# Editing a minibinder against a RimK-like ATPgrasp N-terminal domain-containing protein

The target is a RimK-like ATPgrasp N-terminal domain-containing protein from Methanomicrobiales archaeon HGW-Methanomicrobiales-3.

Target sequence: MSEQYGYKTEPYYTILSHELKGEEVSPDSRSVLDASVVPLCLLRASRAGIPVADCVIAQECIRFPAILYGLNYFSCTSGYTVVRDPAAAKDLIRHITNSGKYPYCYQPLSADDDVIEVTVIFGRAGSSDDAVRDCAPRLYAEFRIPLMTLILIRNKDGVRLSAIAPARYPALPPAERSLLRSYLSGQVFL

Starting binder: MLTEEEKRRARTLIVLGEQLIDQIDDDDSEMIEILKKLLKSFIDNGIGKDSPEFKKRAEKFLKKLQ

Folding the sequences together gives this model.
Amino acid sequence: MSEQYGYKTEPYYTILSHELKGEEVSPDSRSVLDASVVPLCLLRASRAGIPVADCVIAQECIRFPAILYGLNYFSCTSGYTVVRDPAAAKDLIRHITNSGKYPYCYQPLSADDDVIEVTVIFGRAGSSDDAVRDCAPRLYAEFRIPLMTLILIRNKDGVRLSAIAPARYPALPPAERSLLRSYLSGQVFL
Amino acid sequence: MLTEEEKRRARTLIVLGEQLIDQIDDDDSEMIEILKKLLKSFIDNGIGKDSPEFKKRAEKFLKKLQ
């Protein structure tokens, strides 16, 4: 599940190999780490002017509903979970913190908020939503991760970044899979 | 002679290929052919000729596609 650009994966060590030789590569190792840890991801996105979720770090979750994320980069997963009450939160927190060994964060949701997942291929999203289409290229420019799943909080005012998750090739919808094939075909040198 | 930007793009695509190789089913012949053509294109255009590590990664990538 976390075989993408995660720490200790073969692609991650390939990135490090280039960096040790002073060769530029995308994504760089810092961007992989930043994307893998939600508060770092949001801090970096926010500094680039991208709207981000309200994120409460390493404090008891007392606002519901909320999205919860573990902050252990070994436990980074490809999705999100919305908890709606303290009992559900307690069970999930035990799991994602490895029984309290690591911290977590939570992102409170308003009644108007909708949580969406958007696949982004080299900065391009298949969504017809203008806010998503504006956000995706900016996030790609910032992180340079070719295959991303954006977890976004959407309401009437626009979208806010919740997290960046890996995009898995077998789970790509047909349109995004076709987009990836088309992009790669266009990179062949003559 | 490829530009530095073209070299950076090729390195990025090799990393992406390593990410994808374990996820592509043996019967996904369209994606397999695209990746093979892409790698051949990199080799034919001298990408990584002055980088032993790129050469090693390209060879490893080819073996996984067989």

All structures and binding outcomes here are computational predictions, and none has been measured.

## Q23->E

The Q23->E variant is predicted to bind about as well as the starting design, which remains the running best. On binder helix 1, either side chain touches target Y169 and P170 and hydrogen bonds to the Y169 backbone. Glutamate also reaches target R168, but forms no salt bridge.

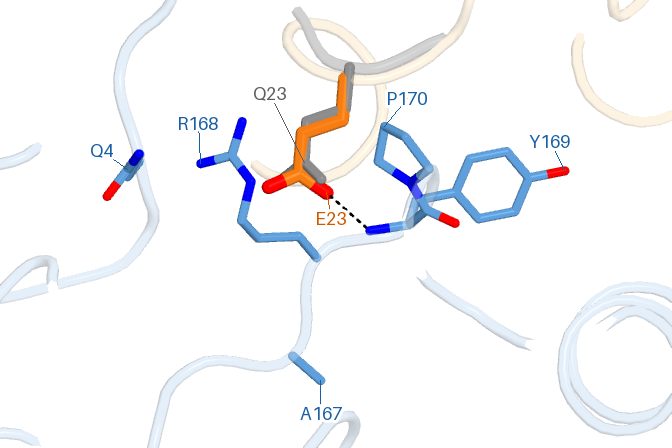
Q23->E near target R168, Y169 and P170, with the old side chain gray, the new one orange and target residues blue. Dashes in these pictures mark polar contacts in a single prediction; the description keeps to bonds found in a majority of the models.

## I47->V

I47->V probably leaves predicted binding just as tight, and is not kept. Neither side chain at this helix 3 position makes steady target contact, which may be why losing a methyl group matters little.

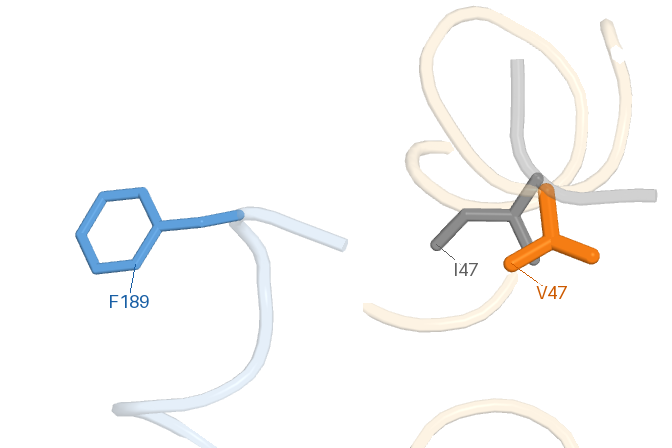
I47->V with target F189.

## S41->V

S41->V is flagged for a predicted affinity loss. The helix 2 serine rests against target V188 and F189 and hydrogen bonds to the F189 backbone. Valine is bulkier and has no hydroxyl, either of which could hurt, but the mutant cannot be placed reliably enough to tell.

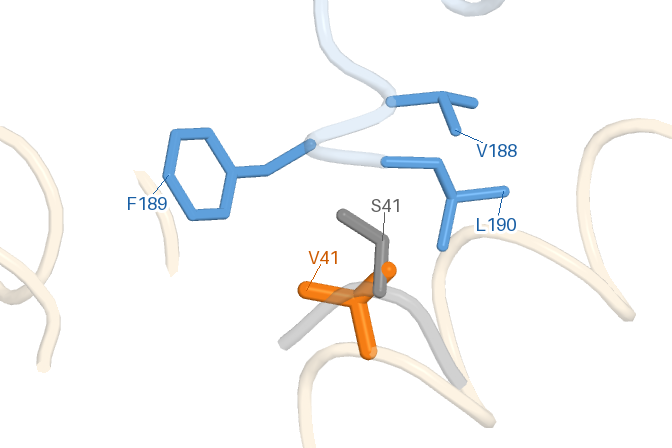
S41->V beside target V188, F189 and L190.

## Q23->K/I34->Q

Together, Q23->K/I34->Q greatly weaken predicted binding, and the binder's position becomes uncertain. Lysine puts positive charge near target R168, while glutamine replaces a hydrophobic helix 2 residue lying against target R181 and L184. Either could be responsible.

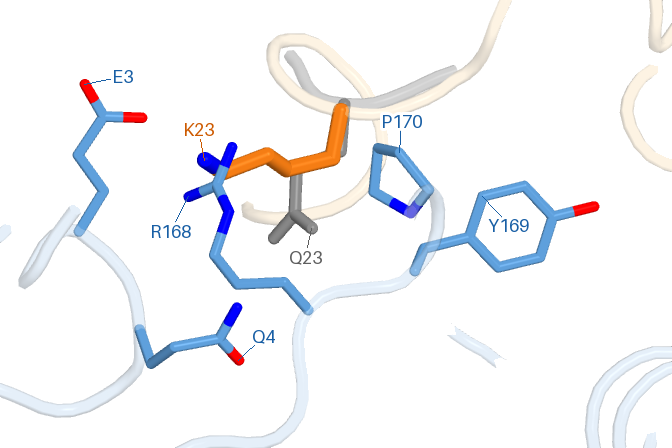
Q23->K laid onto the earlier design's pose, near target R168, Y169 and P170.

## M31->S/S41->V

Under M31->S/S41->V, the interface is expected to become much weaker, again with no trustworthy pose. On helix 2, M31 nestles among target Y169, L180, R181 and L184, a space serine is too small to fill. S41->V alone costs less, suggesting that losing the methionine adds damage.

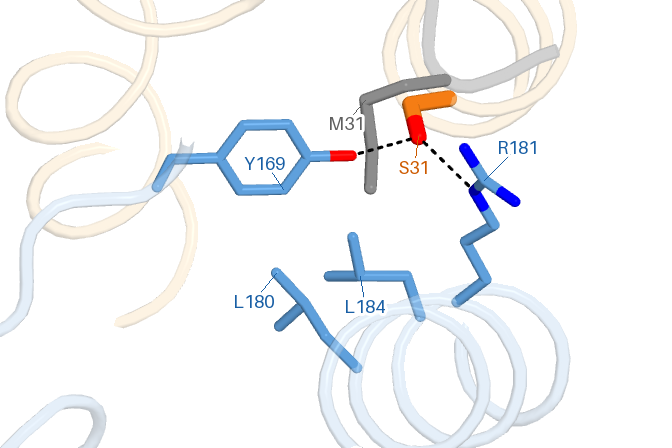
M31->S among target Y169, L180, R181 and L184.

## E4->K/N45->S

The E4->K/N45->S variant is predicted to bind better and becomes the running best. Position 4, on helix 1, has no steady target contact either way, and loop position 45 touches target F189 as either residue. Elsewhere, binder R9 reaches F189 and binder R11 forms a salt bridge with target E23, while binder V15 loses contacts. A small shift of helix 1 might explain the gain, but neither edit can be singled out.

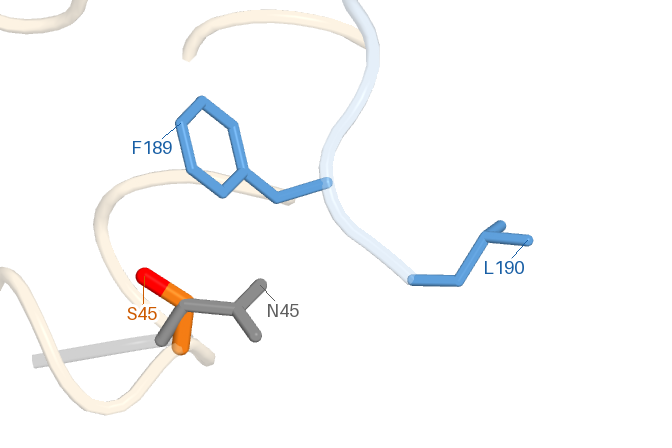
N45->S beside target F189 and L190.

## R8->S/S45->Y

R8->S/S45->Y probably leaves the binder holding on far less tightly in the model. R8, on helix 1, lies along target E24 and V25 and hydrogen bonds to S26, while serine keeps only the E24 contact. Y45 still touches target F189, but binder R9 no longer does. Lost reach at 8 and crowding at 45 are both plausible causes.

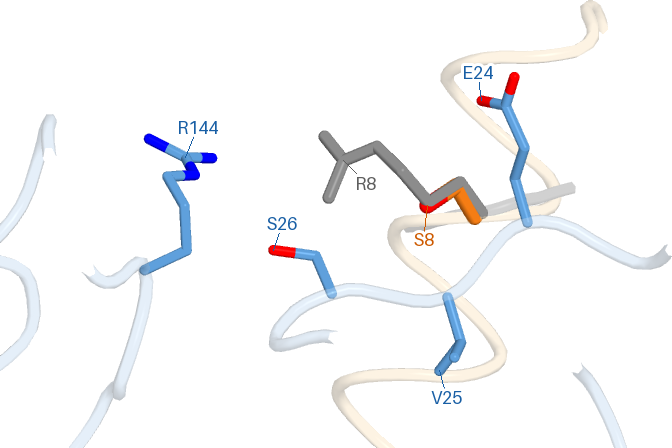
R8->S near target E24, V25, S26 and R144.

## G46->P

G46->P earns a predicted affinity gain and joins the running best. Glycine, at the start of helix 3, has no steady target contact, whereas the proline ring meets target L190. That hydrophobic contact, perhaps helped by a stiffer backbone, seems to outweigh the contacts binder R9 and L38 give up.

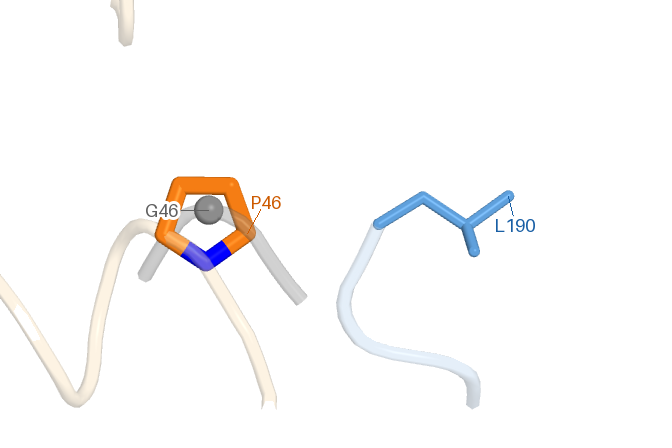
G46->P beside target L190.

## D28->Q

D28->Q sharply weakens predicted binding. This loop aspartate sits against target Y169, hydrogen bonds to it and forms a salt bridge with target R181. Glutamine keeps only the hydrogen bond, so the negative charge and close fit likely matter.

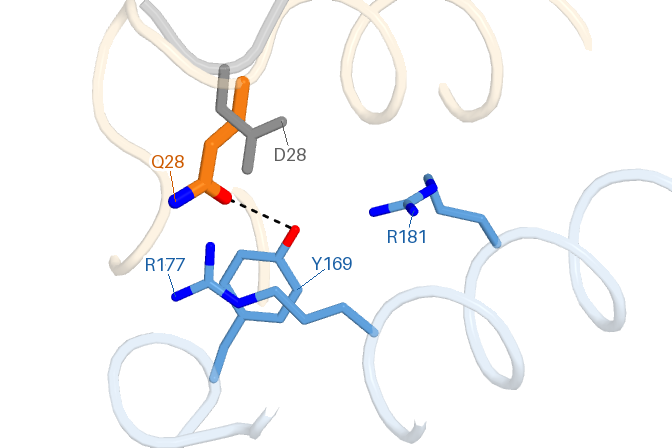
D28->Q near target Y169, R177 and R181.

## L13->N

Under L13->N, the modelled interface becomes much weaker. The helix 1 leucine lies against target Q187 and F189. Asparagine hydrogen bonds to target Y183 and Q187 but leaves F189, and binder L16 loses target F122. The new polar bonds apparently cannot replace hydrophobic packing.

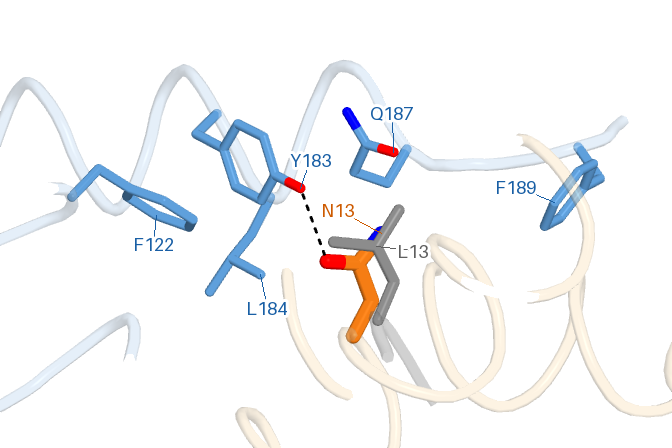
L13->N among target F122, Y183, L184, Q187 and F189.

## Q23->E revisited

The Q23->E variant, now built on E4->K/N45->S/G46->P, is predicted to bind better and becomes the running best. Glutamate gives up glutamine's contacts with target Q4 but keeps P170 and the hydrogen bond to the Y169 backbone. This time it also forms a salt bridge with target R168, which may explain why a previously neutral edit helps.

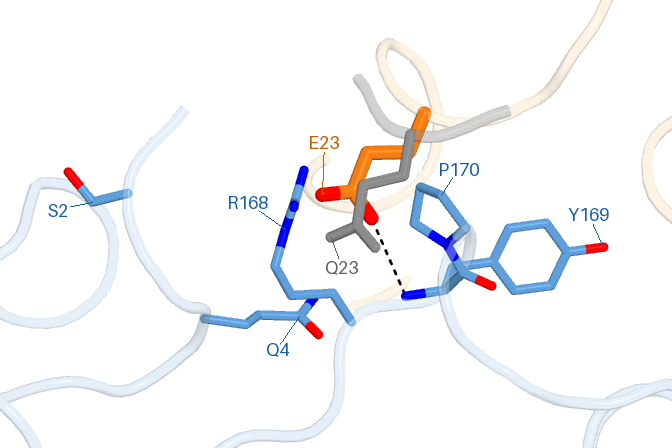
Q23->E near target Q4, R168, Y169 and P170.

## E23->K

E23->K probably loosens predicted binding. Lysine touches target Y169 and P170 but loses both the R168 salt bridge and the backbone hydrogen bond. As with the earlier lysine mutant, positive charge looks poorly suited to this spot.

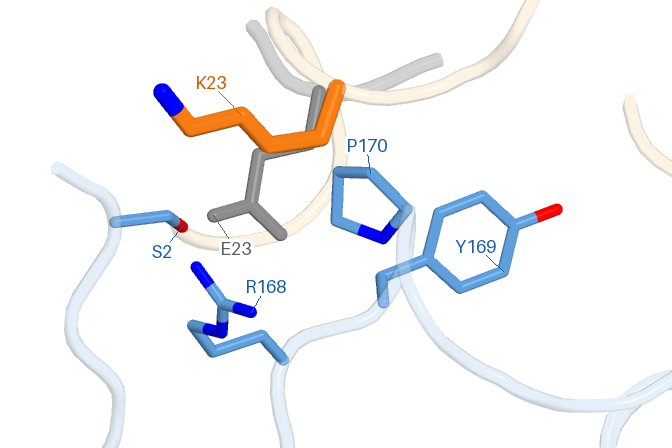
E23->K near target R168, Y169 and P170.

## D22->N/I24->M

D22->N/I24->M comes with a predicted affinity gain, and both edits enter the running best. Position 22, on helix 1, has no steady target contact before or after, and loop position 24 stays against target Y169. Binder R9 regains target F189 and binder L20 regains target L180, although binder E23 loses its salt bridge. Flexible methionine may let the helix settle better, but removing the charge at 22 could also contribute.

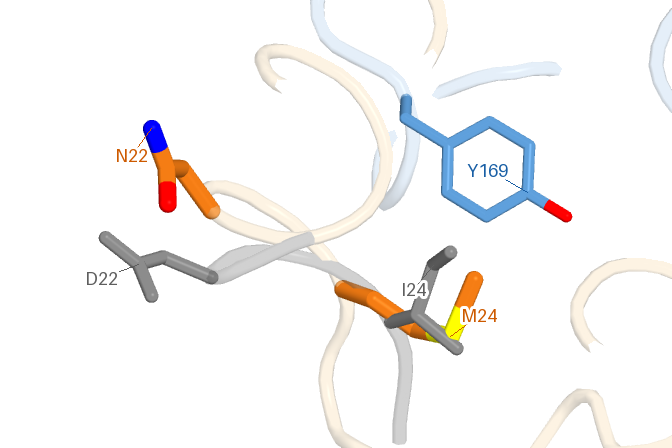
D22->N/I24->M with target Y169.

## V15->N

V15->N weakens predicted binding. The helix 1 valine only grazes target H18. Asparagine hydrogen bonds to that histidine, while binder R57 stops doing so and binder T12 loses packing against target S26. The edit may simply trade one bond for another while introducing a poorer helix former.

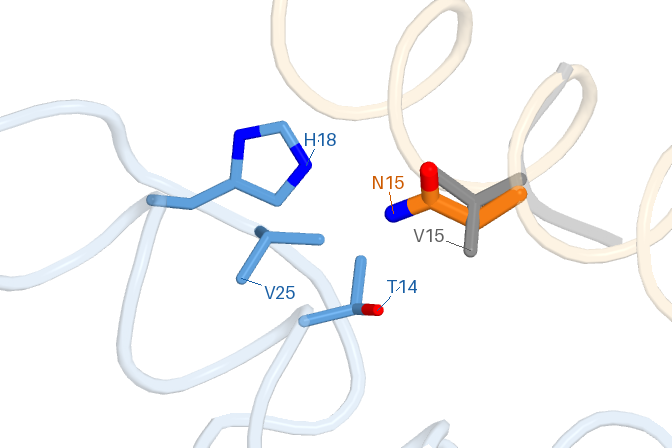
V15->N near target T14, H18 and V25.

## E53->I/R57->D

Under E53->I/R57->D, both on helix 4, the interface is expected to weaken. Isoleucine touches target H18, K21 and E23 and removes a like-charge pairing with that E23, but gives up the salt bridge to K21. Position 57 still hydrogen bonds to H18. The lost bridge or the added negative charge at 57 might be responsible, and several contacts of binder R8 and R9 also disappear.

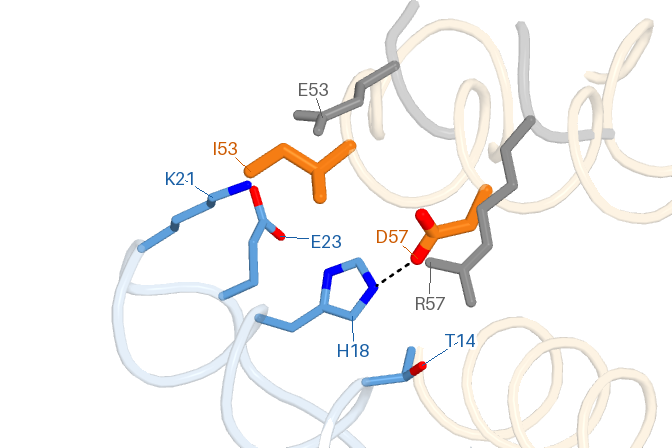
E53->I/R57->D near target T14, H18, K21 and E23.

## M24->Y

The M24->Y variant is predicted to bind worse. Both loop residues rest against target Y169, so the contacts do not explain the drop. A rigid ring may fit less comfortably than an aliphatic chain.

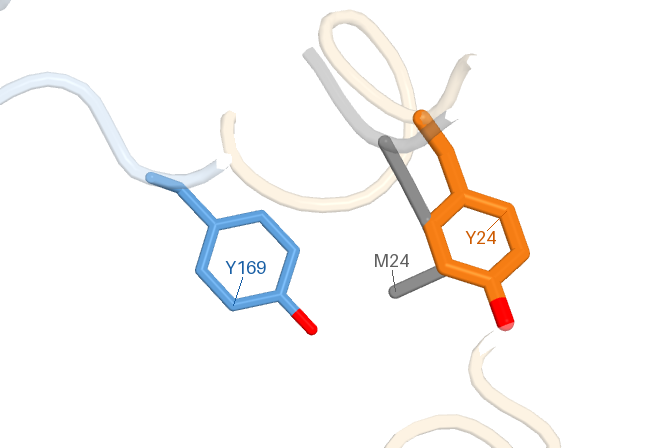
M24->Y beside target Y169.

## F54->Y

F54->Y probably leaves a looser grip in the prediction. The helix 4 phenylalanine touches target H18 and E23. Tyrosine adds a hydrogen bond to H18 but loses the E23 contact, and binder R9 slips off target F189. Accommodating the hydroxyl may cost more than its bond returns.

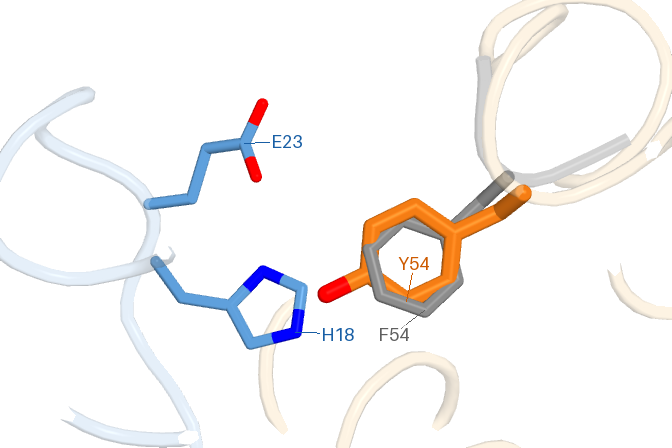
F54->Y beside target H18 and E23.

## R9->I/L13->M

R9->I/L13->M, both on helix 1, is flagged for a predicted affinity loss. R9 hydrogen bonds to target Q187 and the V188 backbone and lies against F189, whereas isoleucine only brushes Q187. Methionine keeps leucine's contacts with target F122, Q187 and F189 and adds Y183. The lost arginine contacts offer a plausible explanation, but neither edit is tested alone.

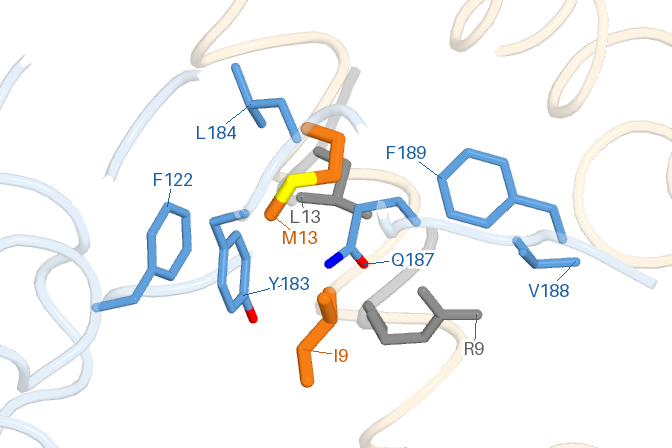
R9->I/L13->M near target F122, Y183, Q187, V188 and F189.

## The overall best design

The best design carries E4->K/D22->N/Q23->E/I24->M/N45->S/G46->P. It has a confidently modelled interface and is predicted to bind far better than the start.

Final binder: MLTKEEKRRARTLIVLGEQLINEMDDDDSEMIEILKKLLKSFIDSPIGKDSPEFKKRAEKFLKKLQ

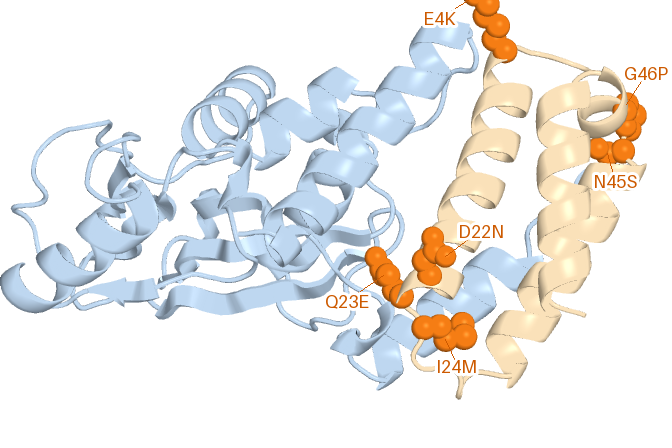
The final complex, with the target pale blue, the binder pale orange and side chains that differ from the start as orange spheres.

## What this target wants from a binder

The predictions favor hydrophobic packing across the middle of the interface. Binder L13 and L16 cover target F122 and its neighbors, while binder L20, M24, M31 and I34 cover the patch formed by target Y169, L180, R181 and L184. Near the target's C-terminus, they favor serine at binder position 41 for a backbone hydrogen bond to F189, and proline at 46 against L190.

Around that core, the favored designs place acidic side chains near the target's basic ones: binder D28 by R181, E23 by R168 and E53 by K21. Binder R8 and R9 reach target E24 and Q187, and binder F54 and R57 meet target H18. Support for R8, R9, M31, I34, E53 and R57 is less direct, since they are only edited in pairs.

The predictions argue against lysine at binder position 23, glutamine at 28, valine at 41 and tyrosine at 24. They also discourage giving up a nonpolar side chain for a new hydrogen bond: N13, N15 and Y54 each gain polar bonding, yet each is predicted to bind worse.